Scientist: The target is a beta/gamma crystallin 'Greek key' domain-containing protein from Bacillales: MIYNHLGYDLDVRASVNTFYEHINGDGHKYTLLSGESQEYVGDWWNDRISSVRVGPKTLVILFEHRGFKGRIKYLENLGDTPQLFNIHQGWSNDKISSIVTYRLC

The starting binder is a nanobody, numbered sequentially along its chain: QVQLQESGGGLVQPGGSLRLSCAASGFTLGDYQMSWVRQAPGEGREWVSTISRRGGNTIYADSVKGRFTIARDNVKNTLYLLMDSLKSDDTAVYYCARADKYDGGDDYWGQGTQVTVSS

Predicted complex (target, then binder):
Amino acid sequence: MIYNHLGYDLDVRASVNTFYEHINGDGHKYTLLSGESQEYVGDWWNDRISSVRVGPKTLVILFEHRGFKGRIKYLENLGDTPQLFNIHQGWSNDKISSIVTYRLC
Amino acid sequence: QVQLQESGGGLVQPGGSLRLSCAASGFTLGDYQMSWVRQAPGEGREWVSTISRRGGNTIYADSVKGRFTIARDNVKNTLYLLMDSLKSDDTAVYYCARADKYDGGDDYWGQGTQVTVSS
Repeated sequence: MIYNHLGYDLDVRASVNTFYEHINGDGHKYTLLSGESQEYVGDWWNDRISSVRVGPKTLVILFEHRGFKGRIKYLENLGDTPQLFNIHQGWSNDKISSIVTYRLC
Repeated sequence: QVQLQESGGGLVQPGGSLRLSCAASGFTLGDYQMSWVRQAPGEGREWVSTISRRGGNTIYADSVKGRFTIARDNVKNTLYLLMDSLKSDDTAVYYCARADKYDGGDDYWGQGTQVTVSS
């Protein structure tokens, strides 16, 4: 269920981040709430993430290696609706092993 | 040309404090998320802290929360890491880092500055 302003604040609705196997939000997917992190994305998802839909007011930090190590990519959504980022180019193409998400003020 | 130059490291006793600086040139530091990362001997680089663009939001690894403070001075185009209550586990080379704004390039790193916490 997508939360809305009926008894919920925008933070709850805006806090869902979706990680996709393919670009443009395609393929297998899973979610993290903003503020959650993964020291390791798991054997199946390791080196498979190609796009991320970042929830409103959220910073997602993608790491090359487990344990928040290696190269870093930032996906920042300052807006009020989810924003899709393709990460298939550069060092981050199928290289993501750990993730931090953080709710921005 | 993007350059980052870290300084302020040194030898300090446990419980001590240091302030690291990262002088940025070739770009406006406040337009980017900036991080401190560290590398202990025999280890990979470990994320320490991130400061968001313009909004001033700060994020810390659990191992340094309450002891380290990331800050920036947009006038001096300089990033800082204020380190208090230092422990031996904080011994590492510290780097400031800027991710490429567009996926397709490499992150930018400085040369690093050595922090050694030893009695």

Colleague: Every structure and outcome here comes from a computed prediction, with nothing measured in a lab.

Scientist: The first round is D103T. For binding, is that an improvement or a regression over the reference, our best design so far?

Colleague: A predicted regression. The binder's Asp103, in CDR3, only grazes target Gln89, and the threonine variant can't be placed reliably, so the contacts don't explain the loss.

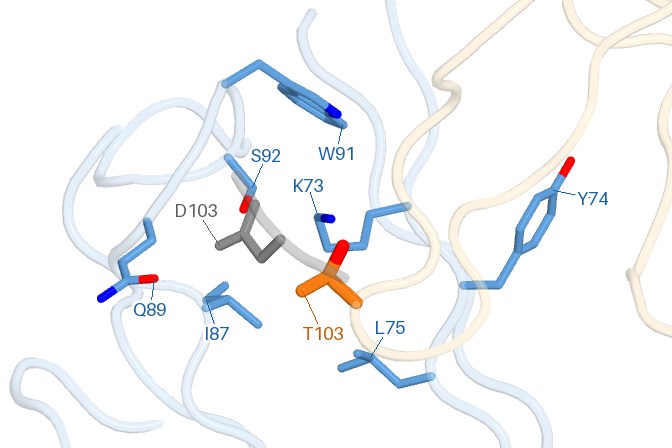
D103T laid onto the earlier pose, with the old side chain gray, the new one orange and target residues, including Lys73, Gln89 and Trp91, blue. Only one of the repeated predictions is pictured each time, with dashes for its possible hydrogen bonds; a bond that most other predictions lack is treated as absent in the text.

Scientist: Would S35D/T58V be a step backward?

Colleague: Yes, predicted binding worsens. The binder's Ser35 in CDR1 hydrogen-bonds to target Tyr74, and its Thr58 in CDR2 makes a backbone hydrogen bond to target Tyr102. The variant's pose is uncertain, and neither substitution can be blamed alone.

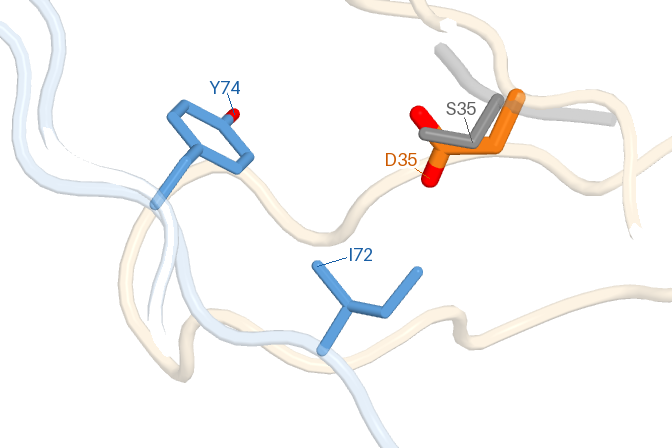
S35D beside target Ile72 and Tyr74.

Scientist: Would S35L/G104E compromise the binder's hold?

Colleague: Yes, the hold is expected to weaken. Leucine lacks the hydroxyl that Ser35 offers target Tyr74, while Gly104 in CDR3 has no stable contact to lose. That hydroxyl may matter, but two substitutions and an unresolved pose leave the cause open.

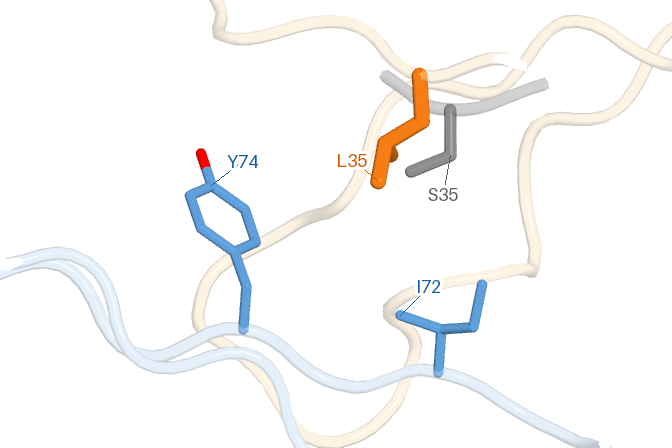
S35L beside target Ile72 and Tyr74.

Scientist: Is M34Y an improvement or a regression?

Colleague: A computed regression. Met34 in CDR1 hardly reaches target Tyr74, and the variant has no dependable pose. This position usually faces the nanobody's core, so a bulky ring might disturb the loop's support.

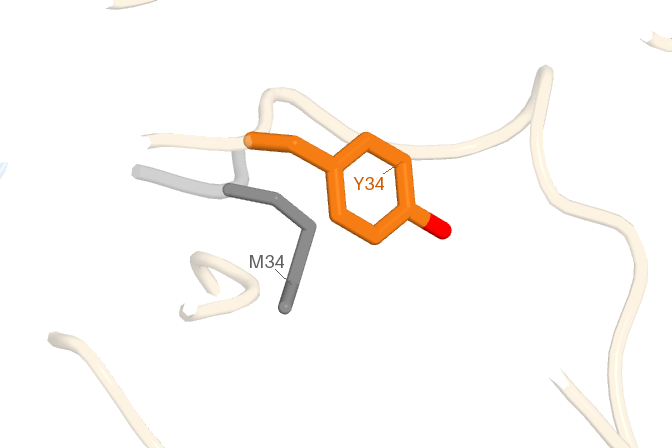
M34Y, with no target residue near enough to draw.

Scientist: Would I59Y set the binder back?

Colleague: Yes, modelled binding declines. Ile59 in CDR2 rests against target Tyr102. Tyrosine may be too large there, though its own contacts can't be established in this round.

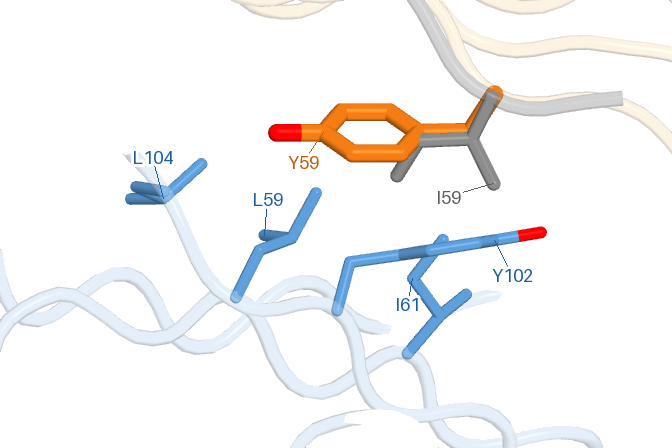
I59Y among target Leu59, Ile61, Tyr102 and Leu104.

Scientist: Is R53K likely to loosen the hold?

Colleague: No, the predicted hold stays about the same. Arg53 in CDR2 lies against target Glu76 and forms a salt bridge with it. Lysine loses the packing but keeps the bridge, suggesting that the charge is what counts. The reference is unchanged.

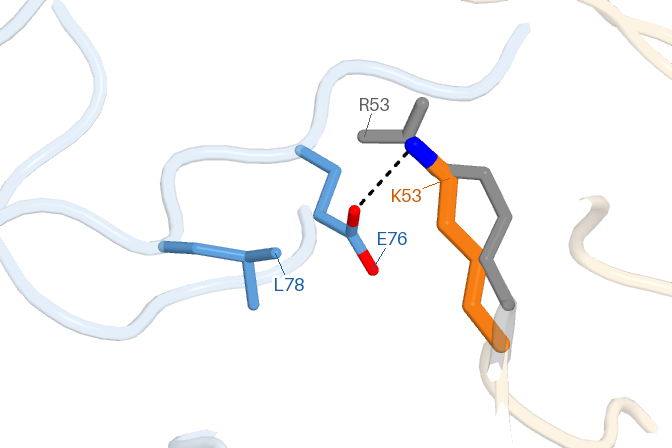
R53K near target Glu76 and Leu78.

Scientist: Does S35R improve on the reference or fall behind it?

Colleague: It falls behind in predicted binding. The binder's small Ser35 hydrogen-bonds to target Tyr74, and a long, charged arginine may not fit that space. There is no trustworthy pose to confirm this.

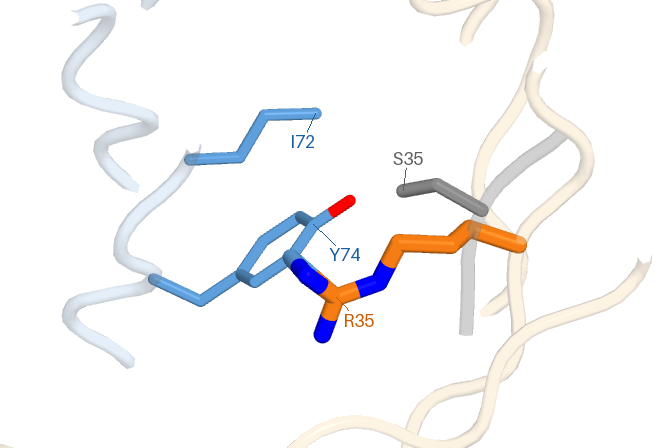
S35R beside target Ile72 and Tyr74.

Scientist: Would N57M be a step backward?

Colleague: Yes, binding is predicted to worsen. Asn57 in CDR2 sits against target Tyr102 and Leu104. Methionine gives up the amide's hydrogen-bonding ability, which could matter, but the variant's placement is uncertain.

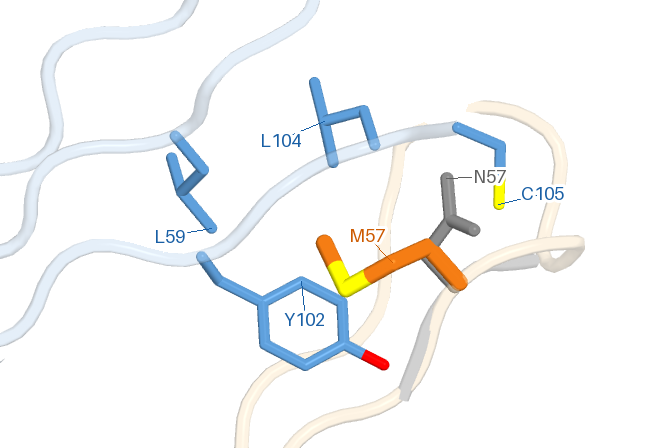
N57M near target Tyr102, Leu104 and Cys105.

Scientist: Would Q33I compromise the hold?

Colleague: Unlikely; the predicted hold tightens greatly, and this becomes the reference. Gln33 in CDR1 leans on target Tyr74 and hydrogen-bonds to target Glu76. Isoleucine gives up that bond but packs against both residues and target Leu59, while binder Asp107 gains contact with target Ile72. A branched, nonpolar side chain seems to suit this largely hydrophobic face of the target's strands.

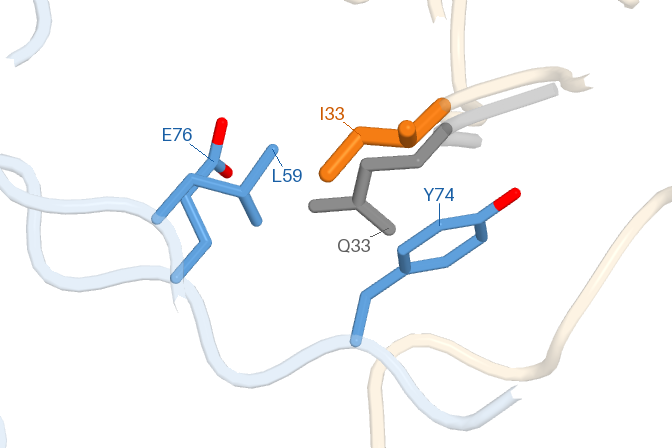
Q33I among target Leu59, Tyr74 and Glu76.

Scientist: With Q33I carried forward, is M34F/T50Y an improvement or a regression?

Colleague: A predicted regression. At binder position 50, in CDR2, tyrosine keeps threonine's contact with target Tyr74, trades target Ile61 for Leu59 and hydrogen-bonds to target Glu76. Binder Phe34 lacks even methionine's faint touch on the target. The pose shifts, and the binder's framework Trp47 finds new partners but loses target Phe68 and Val100, including its backbone bond to Phe68. That rearrangement may cost more than it adds.

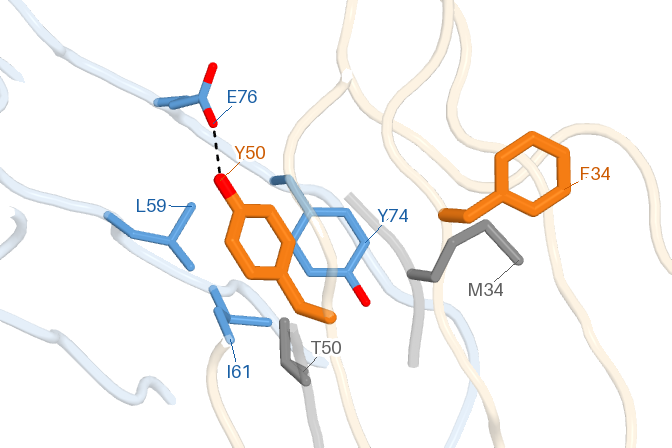
M34F/T50Y with target Leu59, Ile61, Tyr74 and Glu76.

Scientist: Would N57Y be a step backward?

Colleague: No, the prediction is more like standing still, so the reference stays. Here binder Asn57 contacts target Tyr102 and Leu104 and hydrogen-bonds to the backbone of target Cys105. Tyrosine instead lies against target Leu59 and Leu104 and bonds to target Glu76, perhaps an even exchange. Elsewhere, binder Trp47 gains packing with target Ile61, while binder Asp107 loses its packing with target Ile72.

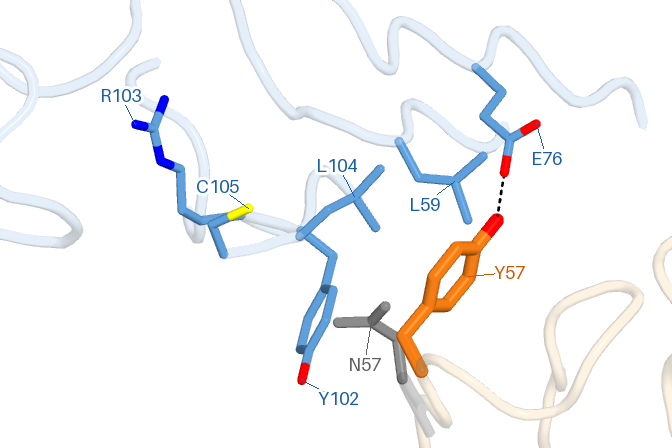
N57Y among target Leu59, Glu76, Tyr102 and Leu104.

Scientist: Is I59K likely to weaken the hold?

Colleague: Yes, and severely, according to the prediction. Binder Ile59 offers target Tyr102 a compact, nonpolar surface. Lysine probably brings charge into a hydrophobic patch, although no reliable pose emerges.

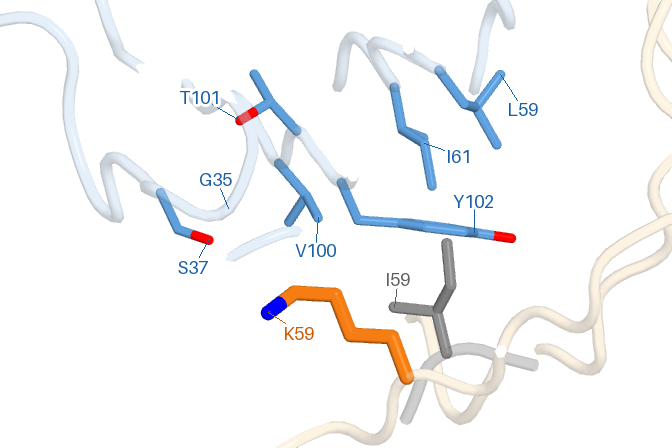
I59K among target Leu59, Ile61, Val100 and Tyr102.

Scientist: Is N57L/D100V a gain or a loss for binding?

Colleague: A large predicted loss. Binder Leu57 keeps target Leu104 but loses target Tyr102 and the bond to Cys105. In CDR3, Asp100 has no lasting contact, and valine merely brushes target Tyr74. A need for hydrogen bonding at binder position 57 would fit the methionine and tyrosine results too, but D100V may share the blame.

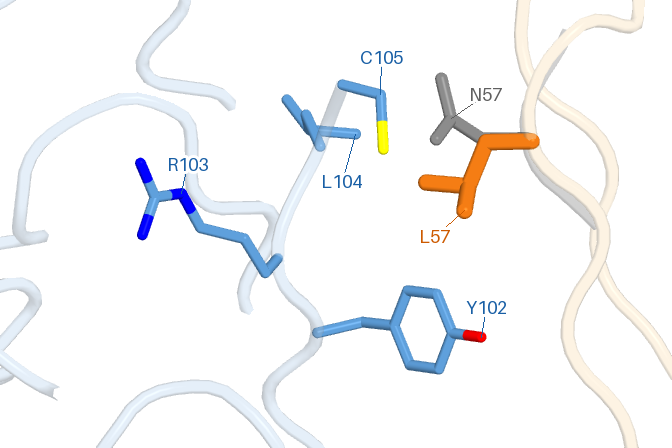
N57L near target Tyr102, Leu104 and Cys105.

Scientist: Would I59T/D103E set the binder back?

Colleague: Yes, computed binding drops sharply. Binder Thr59 still meets target Tyr102, and binder Glu103, like the aspartate, only skims target Lys73. Binder Asp107 loses a hydrogen bond to the backbone of target Ile72, while binder Arg53 and Thr58 gain contacts. Threonine's smaller nonpolar surface may contribute, but the contacts don't account for so large a drop.

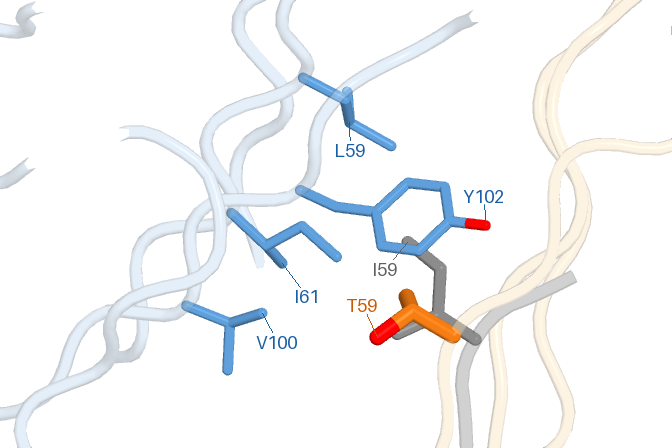
I59T among target Leu59, Ile61, Val100 and Tyr102.

Scientist: Would R53K compromise the hold on this reference?

Colleague: Unlikely; the modelled hold is again about level, and arginine stays. Lysine preserves the salt bridge to target Glu76, so either positive side chain appears to serve. Binder Asp107 stops packing against target Ile72, with little apparent cost.

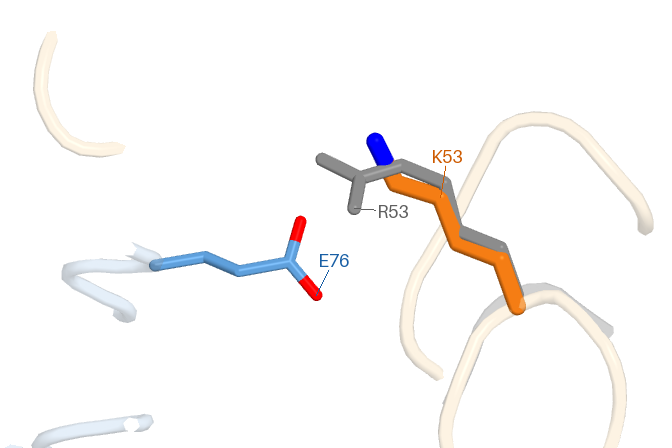
R53K beside target Glu76.

Scientist: Is I59Y an improvement or a regression with Q33I present?

Colleague: A large predicted regression. Binder Tyr59 reaches target Leu59 and Leu104 as well as Tyr102, but the pose moves. Despite other gains, the binder's Trp47, Thr50 and Asn57 lose their packing with target Phe68, Ile61 and Tyr102, respectively. The ring seems to win its contacts at its neighbors' expense.

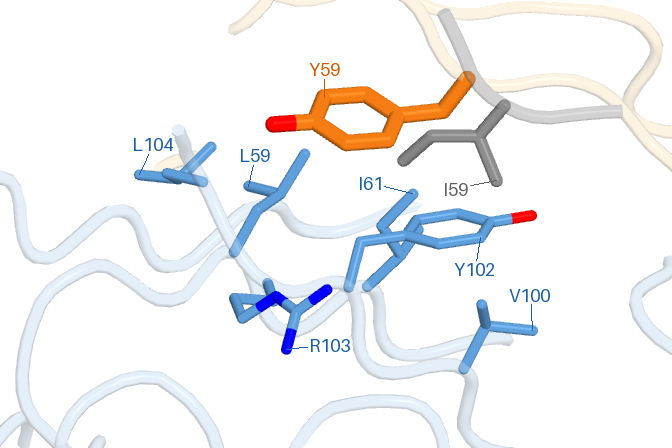
I59Y among target Leu59, Ile61, Tyr102 and Leu104.

Scientist: Would G105D be a step backward?

Colleague: No, a step forward in predicted binding, and it becomes the reference. Gly105 in CDR3 scarcely meets target Trp91, whereas aspartate hydrogen-bonds to it and forms a salt bridge with target Lys73. Binder Gly104 and Asp106 also gain backbone-to-backbone bonds with target Tyr74 and Ile72, suggesting that the charge pair settles the loop along that strand. Binder Asp107 lets go of target Ile72, and binder Trp47 replaces Thr50 against target Ile61.

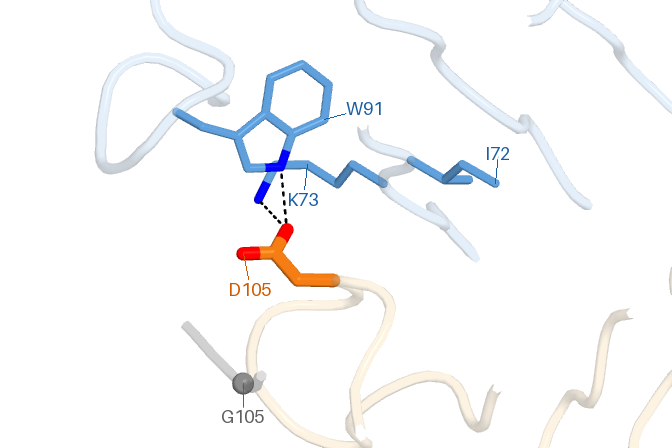
G105D near target Ile72, Lys73 and Trp91, with the old binder laid onto the new pose.

Scientist: With G105D carried forward too, would I59Y loosen the hold?

Colleague: Yes, the expected hold is far weaker. Tyrosine adds target Leu59 to the existing contact with target Tyr102. That target ring gains contact with binder Trp47 but again loses binder Asn57, so crowding around it is a plausible cause.

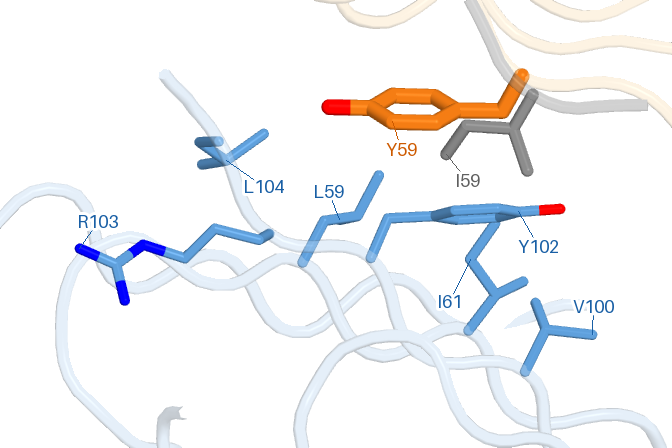
I59Y near target Leu59, Val100, Tyr102 and Leu104.

Scientist: Is G55S/D106V an improvement or a regression?

Colleague: A predicted improvement, and both substitutions join the reference. Position 55 in CDR2 has no stable target contact as glycine or serine. Binder Asp106 packs against target Ile72 and shares a backbone bond with it, whereas valine only grazes target Ile72 and Tyr74. Binder Arg53 gains packing against target Glu76, but the contacts don't clearly explain the result, and neither substitution can take the credit alone.

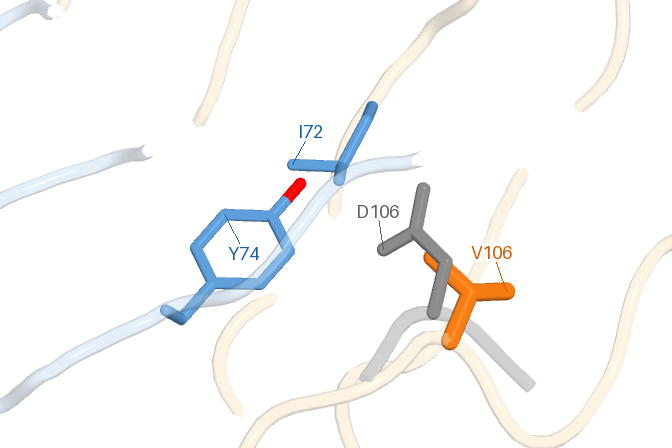
D106V beside target Ile72 and Tyr74.

Scientist: Which design comes out best overall?

Colleague: Q33I/G55S/G105D/D106V, with a confidently modelled interface and far better predicted binding than the start: QVQLQESGGGLVQPGGSLRLSCAASGFTLGDYIMSWVRQAPGEGREWVSTISRRSGNTIYADSVKGRFTIARDNVKNTLYLLMDSLKSDDTAVYYCARADKYDGDVDYWGQGTQVTVSS

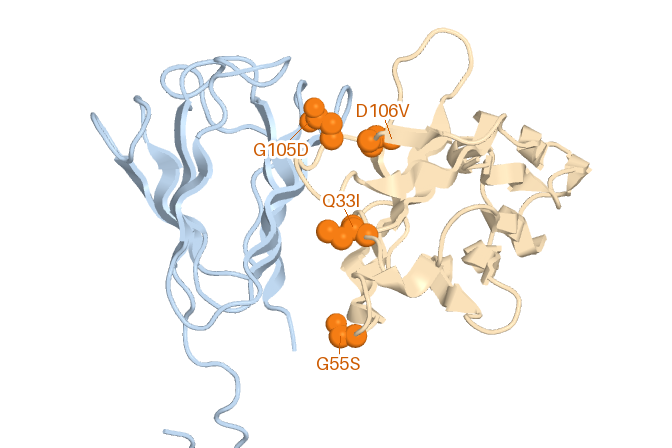
The final complex, with the target pale blue, the binder pale orange and the side chains that differ from the start as orange spheres.

Scientist: So what does this target want from a binder?

Colleague: The predictions favor compact hydrophobic side chains against its strands, with binder Ile33 on target Tyr74 and Glu76, and binder Ile59 on target Tyr102. They also favor complementary charges, with binder Asp105 meeting target Lys73 and Trp91, and arginine or lysine at binder position 53 facing target Glu76. A small hydroxyl-bearing serine seems to suit binder position 35, and a hydrogen-bonding asparagine or tyrosine position 57.

The binder's framework carries part of the modelled interface too, though no round varies it. Its Trp47 covers target Ile61, Phe63, Phe68, Ile72 and Val100, and its Arg45 and Trp47 make backbone bonds to the target loop at Gly70 and Phe68.

On the binder, the predictions disfavor tyrosine or lysine at 59, arginine at 35, methionine at 57, tyrosine at 34 and threonine at 103. They also caution against added bulk that gains contacts while displacing those around target Phe68 and Tyr102.